# A minibinder against the helices and loop of a gas vesicle protein

A glutamate flanked by two leucines sits in a loop of this gas vesicle protein from an unclassified Streptomyces, putting a charge in the middle of a greasy patch. That loop and the neighboring helices formed the site for an 82-residue helical minibinder.

Target, possibly a single domain of the protein: MNDEPLLYVYAVVRSADAQGPPTDPPPDVTLGGGLATVEHRGLTAVVEPVPAADFAEAPLRERLEDPDWLAVVARAHHAVVGATSRRTATVPLELATVRRGESGVRRFLEEGESGLSEALGRATGTCERENEACADEAYAHETPTTRRPVSPPTGIRNG

Starting binder: NLEDKIKKIIKKFSKAFIEMMDLKEDEDNSEDEKKKLKKKLKELKKLLKDLKKEAEDNPDAKILLKALLHQVEVMYWEVENQ

Here is the predicted structure of the unmutated complex.
Amino acid sequence: MNDEPLLYVYAVVRSADAQGPPTDPPPDVTLGGGLATVEHRGLTAVVEPVPAADFAEAPLRERLEDPDWLAVVARAHHAVVGATSRRTATVPLELATVRRGESGVRRFLEEGESGLSEALGRATGTCERENEACADEAYAHETPTTRRPVSPPTGIRNG
Amino acid sequence: NLEDKIKKIIKKFSKAFIEMMDLKEDEDNSEDEKKKLKKKLKELKKLLKDLKKEAEDNPDAKILLKALLHQVEVMYWEVENQ
Repeated sequence: MNDEPLLYVYAVVRSADAQGPPTDPPPDVTLGGGLATVEHRGLTAVVEPVPAADFAEAPLRERLEDPDWLAVVARAHHAVVGATSRRTATVPLELATVRRGESGVRRFLEEGESGLSEALGRATGTCERENEACADEAYAHETPTTRRPVSPPTGIRNG
Repeated sequence: NLEDKIKKIIKKFSKAFIEMMDLKEDEDNSEDEKKKLKKKLKELKKLLKDLKKEAEDNPDAKILLKALLHQVEVMYWEVENQ
């Protein structure tokens, strides 16, 4: 059994532009654990503690099949990303990106540093002005860059 | 009717997402498994785009569908580059 806290990872911003977790989403719109940030060098992740009963690998697989539960998580993800992006350039992450503790988040940031930094550069001018169009294209490939950050995949892999 | 369509598309998204999790776990993935998942993601992307247009006058539904559509794009890229 693992008792390490699980952190849902919503998005990454530049540390220089981070102003703490966003306060716009009311607590009943988020996942309930309280928004926080984890800083590693020039990158800061917006995170939220989540219960292992829902977000450890086995329960998560079961919860993902529940459309009402998935909609709650997706709406929270969108709200937090939206609040974050209204303040600064933001790289939204894959749904249900979960890491073990702050050290897991810092390792995620370390491993993805160059790709996340490049994605932040692309997000600065385009996503803030053309949110719908930019959001449709930002994670795909219509723009000539085919490099994806080496961001870790979603989900937590432990028992 | 729109709510029923949204529930069905969320179930399709969930199945594809779980297949992606399985793909990431298994290092011996065949090109056939990747090809099948990419085809499912392309179909899901089309369904999400069409349903998002149908939900234009429902901001909460449009927001959810936009979030899911972005996630399908991320999953497609990850399968392509795995």

Nothing here was measured; every structure and every effect on binding is a prediction.

The binder's helix 1 ran past target R61, L64, P67 and L70, while its helix 3 lay against target A71, R75, H78 and Y139. Both reached the loop at target E94 and L95. Each variant was made from the working design, the best one up to that point, and compared with it.

## The binder's third helix

The Q71M variant was predicted to bind the target less well. Binder Q71, in helix 3, had rested against target E94 and L95 and hydrogen-bonded to the backbone of L93 and L95. Methionine kept touching L95 and reached target A74 and H77 as the binder moved, but it could not replace the amide's hydrogen bonds. Exposed loop backbone probably needs a polar partner here.

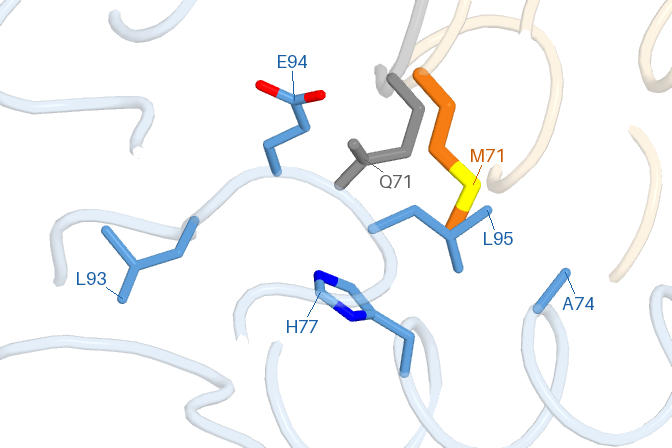
Q71M beside target A74, H77, L93, E94 and L95, with the old side chain gray, the new one orange and target residues blue. These views use one predicted model apiece and draw its polar contacts as dashes; only those that persist from model to model count as bonds in the text.

Computed affinity fell with L64M+E73R, both in helix 3. Binder L64 had lain against target A71 and R75, and in the altered pose methionine retained only A71. Binder E73 had merely grazed target A140, whereas arginine made a salt bridge with D136 and a hydrogen bond to the backbone of E132. Those attractive polar contacts did not rescue the pair, though neither mutation can be blamed separately.

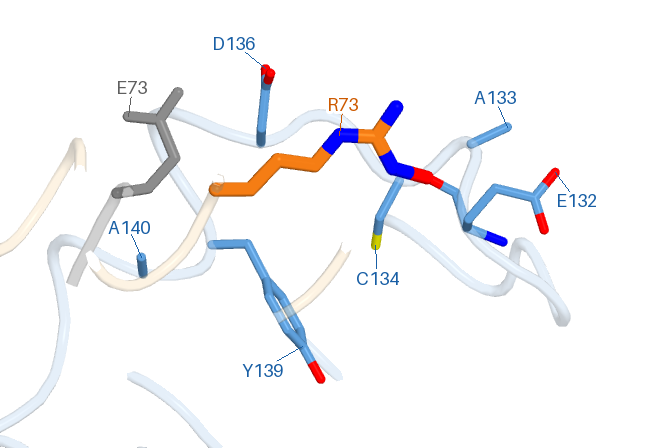
E73R near target E132, D136, Y139 and A140.

L64F fell far short of the working design in predicted binding. The ring kept the leucine's contacts with target A71 and R75 and added A74, but the binder was displaced and the backbone of its D60 lost a hydrogen bond to target R75. I suspect the ring was too bulky to let the helices sit together as before.

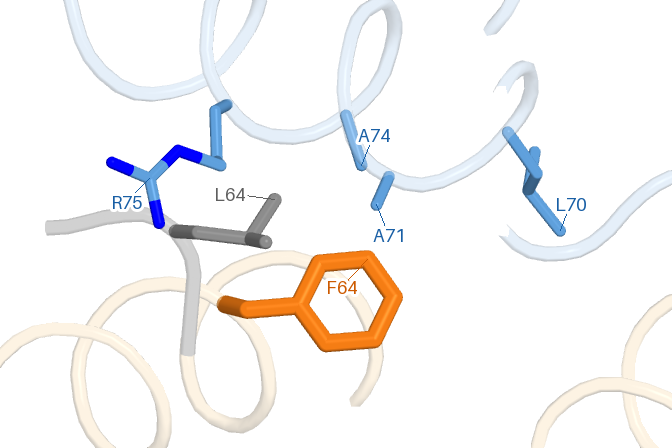
L64F against target L70, A71, A74 and R75.

## Across the site, from target R61 to H78

With D22S in place, the binder was expected to hold the target more weakly. Binder D22, in helix 1, had formed a salt bridge with target R61, and the shorter, uncharged serine found no lasting partner. The charge pair evidently mattered, even with binder E25 also beside that arginine.

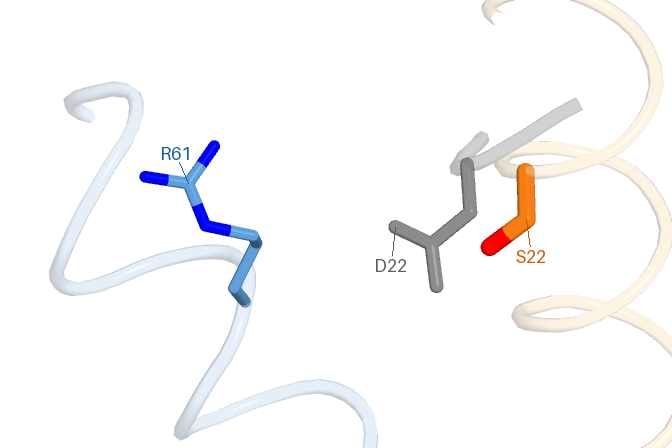
D22S next to target R61.

The modelled effect of F17Y+I63S on binding was detrimental. In helix 1, binder F17 had touched target L64 and E94; tyrosine kept L64 and exchanged the E94 contact for a hydrogen bond to the backbone of L95. In helix 3, shortening I63 to serine left it only brushing target H78. Either the added hydroxyl or the lost hydrophobic cover could have been responsible.

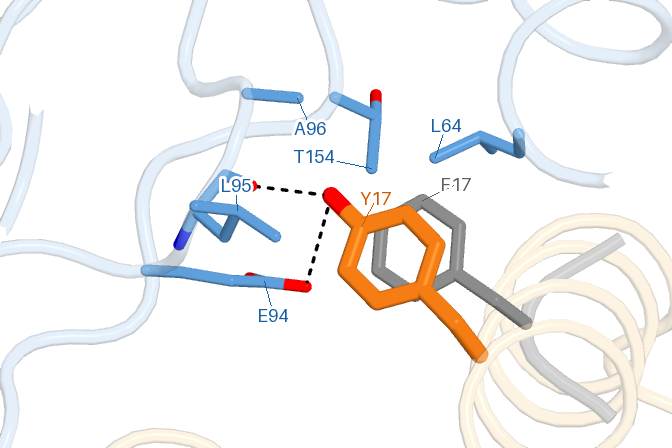
F17Y among target L64, E94, L95 and A96.

For I63L+L64I, the prediction was again poorer binding. Leucine at binder position 63 still met target H78, but isoleucine at 64 held only R75 and let go of A71. The binder shifted, and its D60 lost the hydrogen bond to target R75. The composition had not changed at all, which points to side-chain shape.

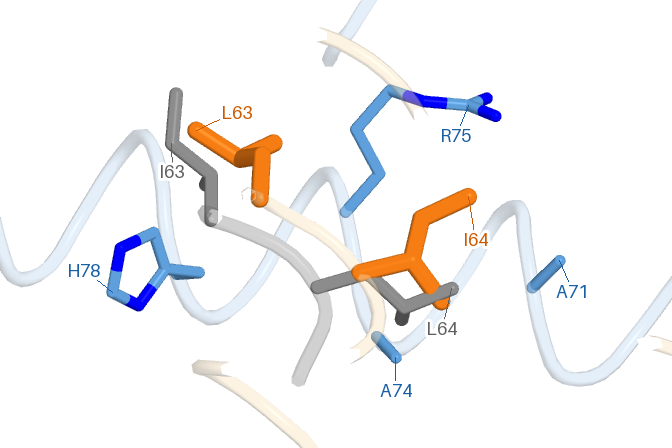
I63L+L64I opposite target A71, A74, R75 and H78.

The E25D variant was predicted to bind about equally well and was not retained. Binder E25, in helix 1, had paired with target R61 while lying close to the like-charged E57. Aspartate preserved the salt bridge without that close approach, and in the adjusted pose binder W77 met target P149. Either acid seemed adequate here.

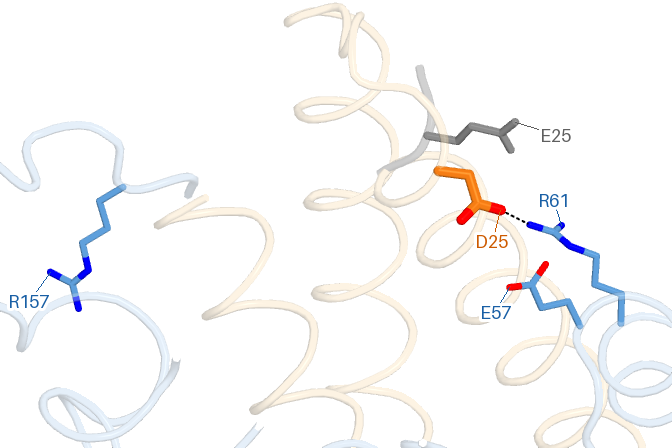
E25D with target E57, R61 and R157.

Predicted affinity was reduced by L64I on its own. Isoleucine touched target A71 and R75 just as leucine had, yet the hydrogen bond from binder D60 to R75 disappeared. Branching next to the backbone may have disturbed the local fit, even with the same partners in reach.

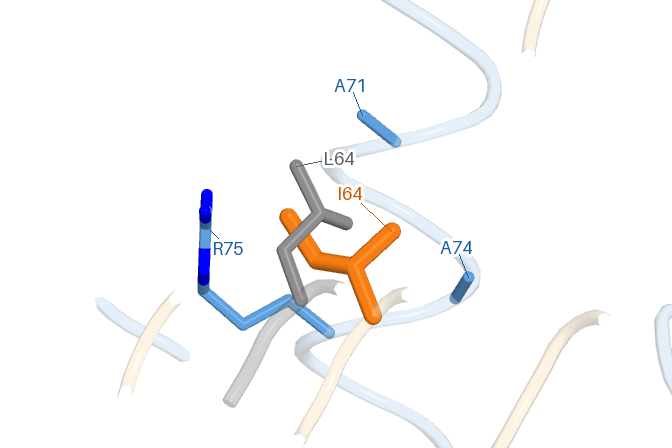
L64I alongside target A71, A74 and R75.

## Around residue 64 of each chain

S14A outperformed the working design in predicted binding and took its place. Binder S14, in helix 1, had hydrogen-bonded to the backbone of target L64, and alanine simply nestled against that residue. Elsewhere, binder H70 gained contact and a hydrogen bond with target D136, while binder I18 lost touch with target E65. Alanine favors helices and suits a leucine neighbor, which plausibly outweighed the serine's hydrogen bond.

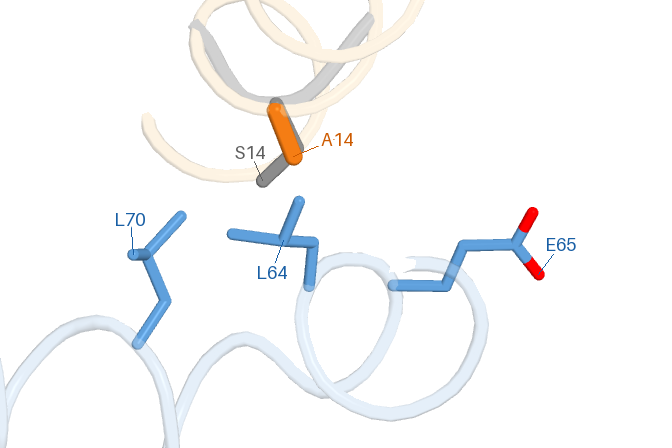
S14A beside target L64, E65 and L70.

With L64Y in place, the binder appeared in the prediction to bind far worse. Leucine had fitted against target A71 and R75, but the tyrosine variant could not be placed reliably, so there were no new contacts to interpret. The result agreed with phenylalanine's in suggesting too little room for a ring.

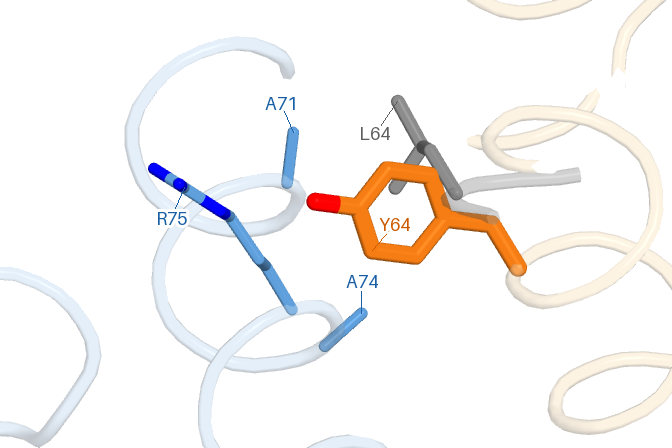
L64Y with target A71, A74 and R75.

The computed effect of M21F+E73I was strongly unfavorable. Binder M21, in helix 1, had lain along target R61, whereas phenylalanine only skimmed R61 and E94. In helix 3, E73 had made glancing contact with target A140 and T143, and isoleucine made none that persisted. The binder moved, and its H70 parted from target D136. A flexible methionine may follow an arginine better than a rigid ring does, but this pair could not establish that.

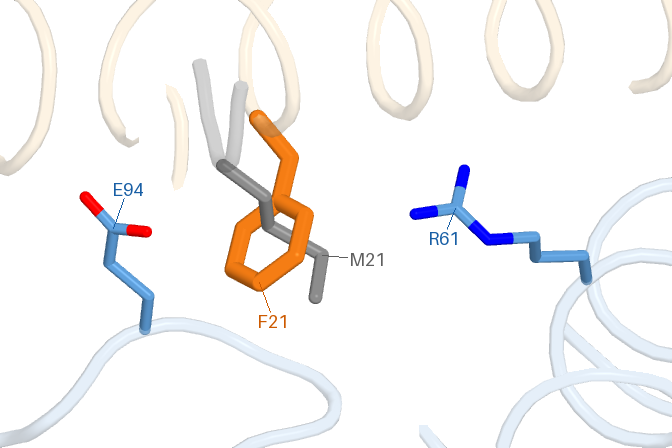
M21F near target R61 and E94, with the old binder laid onto the new pose.

## The target surface from P67 to H78

For I10L, predicted binding improved, and the mutation joined S14A in the working design. Binder I10, in helix 1, had covered target P67 and L70; leucine covered these and reached A71 too. Binder I18 regained target E65, although binder K66 lost target E132, A67 lost target A74, and H70 lost its hydrogen bond to D136. Leucine branches farther from the backbone and probably filled this nonpolar patch better.

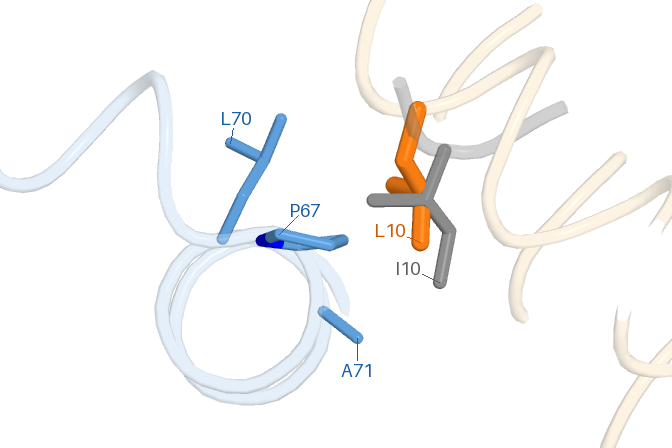
I10L against target P67, L70 and A71.

The L64I variant of this updated design was predicted to bind more weakly. Isoleucine kept target R75 but gave up A71, and binder D60 once more lost its hydrogen bond to R75. The mutations in helix 1 had apparently not relaxed the preference for leucine.

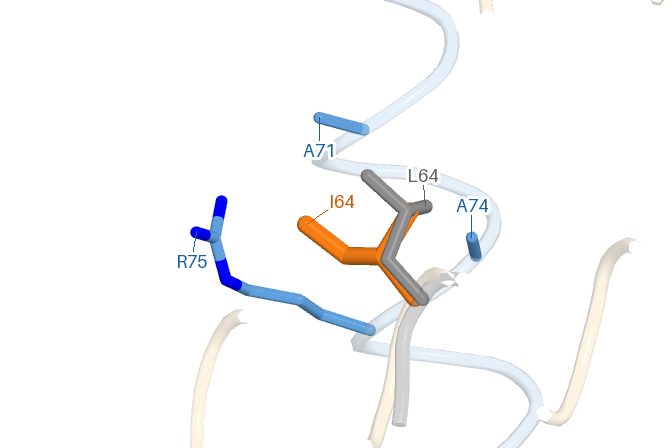
L64I in the updated design, facing target A71, A74 and R75.

Computed affinity was essentially unchanged after A67T, so alanine stayed. This helix 3 position switched from target H78 to A74 as the binder resettled. Binder W77 picked up target R147, while binder L10 lost A71 and Q71 lost its hydrogen bond to the backbone of L93. The gains and losses seem to have cancelled.

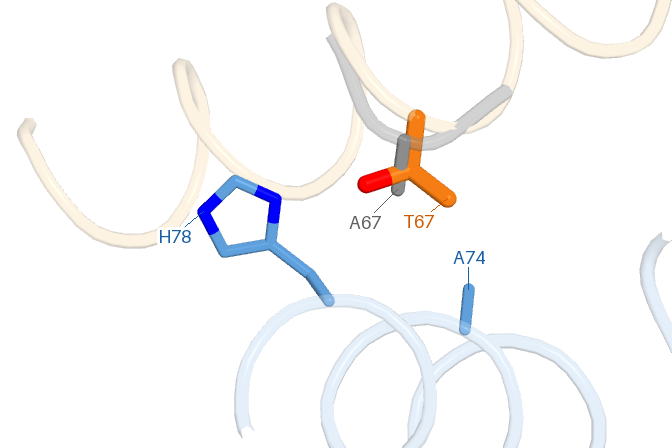
A67T by target A74 and H78.

L10Q+L68F roughly matched the working design in predicted binding and was set aside. Glutamine at binder position 10 gave up target L70 and A71 but stayed on P67 and hydrogen-bonded to its backbone. In helix 3, L68 had scarcely reached target A74, whereas phenylalanine lay against both A74 and L70. The pose changed, and binder I18 lost target L64. The ring may have covered surface that the leucine at 10 had vacated.

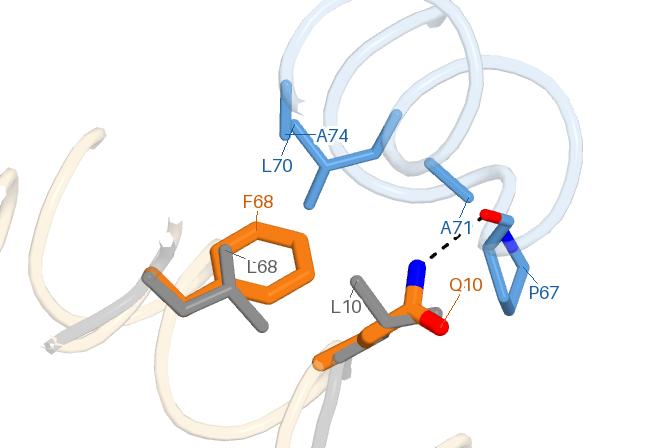
L10Q+L68F around target P67, L70, A71 and A74.

## Beside the target loop

With V74G+Q82M in place, the binder was predicted to outbind the working design, and both mutations were kept. Binder V74, in helix 3, had touched target E94, while glycine made no stable contact. Position 82, at the binder's C-terminus, had no regular partner as either residue. The binder repositioned, and its Q71 lost the hydrogen bond to target L93. The contacts did not explain the gain. Removing valine may have eased crowding at the loop, but neither mutation was tried alone.

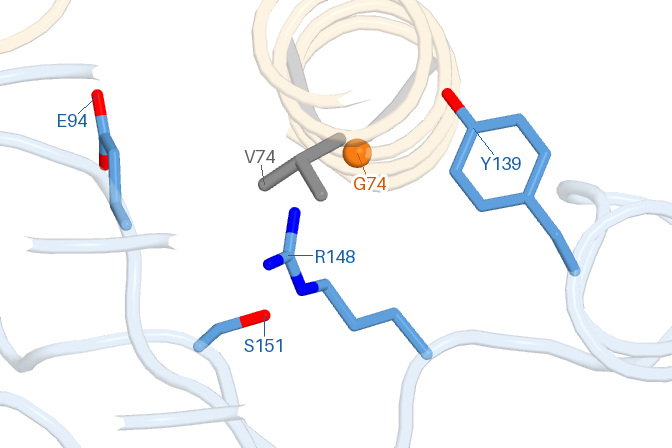
V74G near target E94, Y139, R148 and S151.

## What this target wants from a binder

The best design carried I10L+S14A+V74G+Q82M. It was predicted to bind far better than the starting binder, and its interface was modelled with confidence.

Final binder: NLEDKIKKILKKFAKAFIEMMDLKEDEDNSEDEKKKLKKKLKELKKLLKDLKKEAEDNPDAKILLKALLHQVEGMYWEVENM

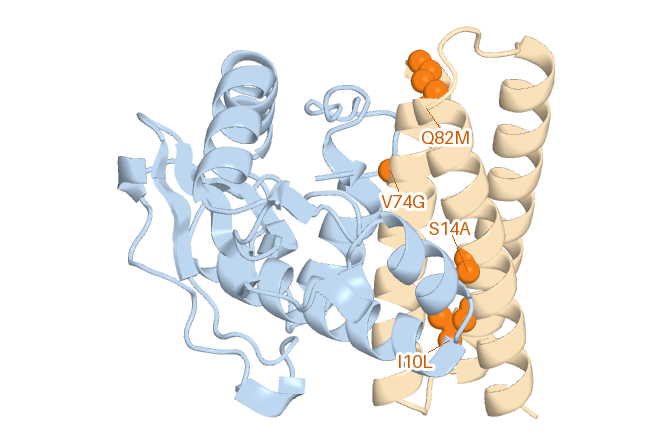
The final complex, with the target pale blue, the binder pale orange and side chains that differ from the start shown as orange spheres.

Along helix 1, the predictions favor a nonpolar face for target L64, P67, L70 and A71, with leucine over isoleucine at binder position 10 and alanine over serine at 14. Binder F13, F17 and I18 completed that face, with the phenylalanines reaching target L95. Around it, the predictions favor keeping the acid at 22 for target R61, and accept either acid at 25. Binder M21 also lay along R61, while K7 and K24 paired with target D68 and E94, though these lysines were never varied.

On helix 3, the clearest predicted preference is for leucine at 64, against target A71 and R75, with the nearby D60 backbone hydrogen bond intact. Glutamine is favored over methionine at 71, where it can bond to the backbone of target L95. Binder K66 and A67 covered target H78, and L69 and H70 covered Y139. Glycine at 74 is supported only together with methionine at 82.

The predictions argue against aromatic rings or isoleucine at binder position 64, and against giving up the charge at 22 or the amide at 71. Added contacts alone were a poor guide, since several variants gained them and were still predicted to bind worse.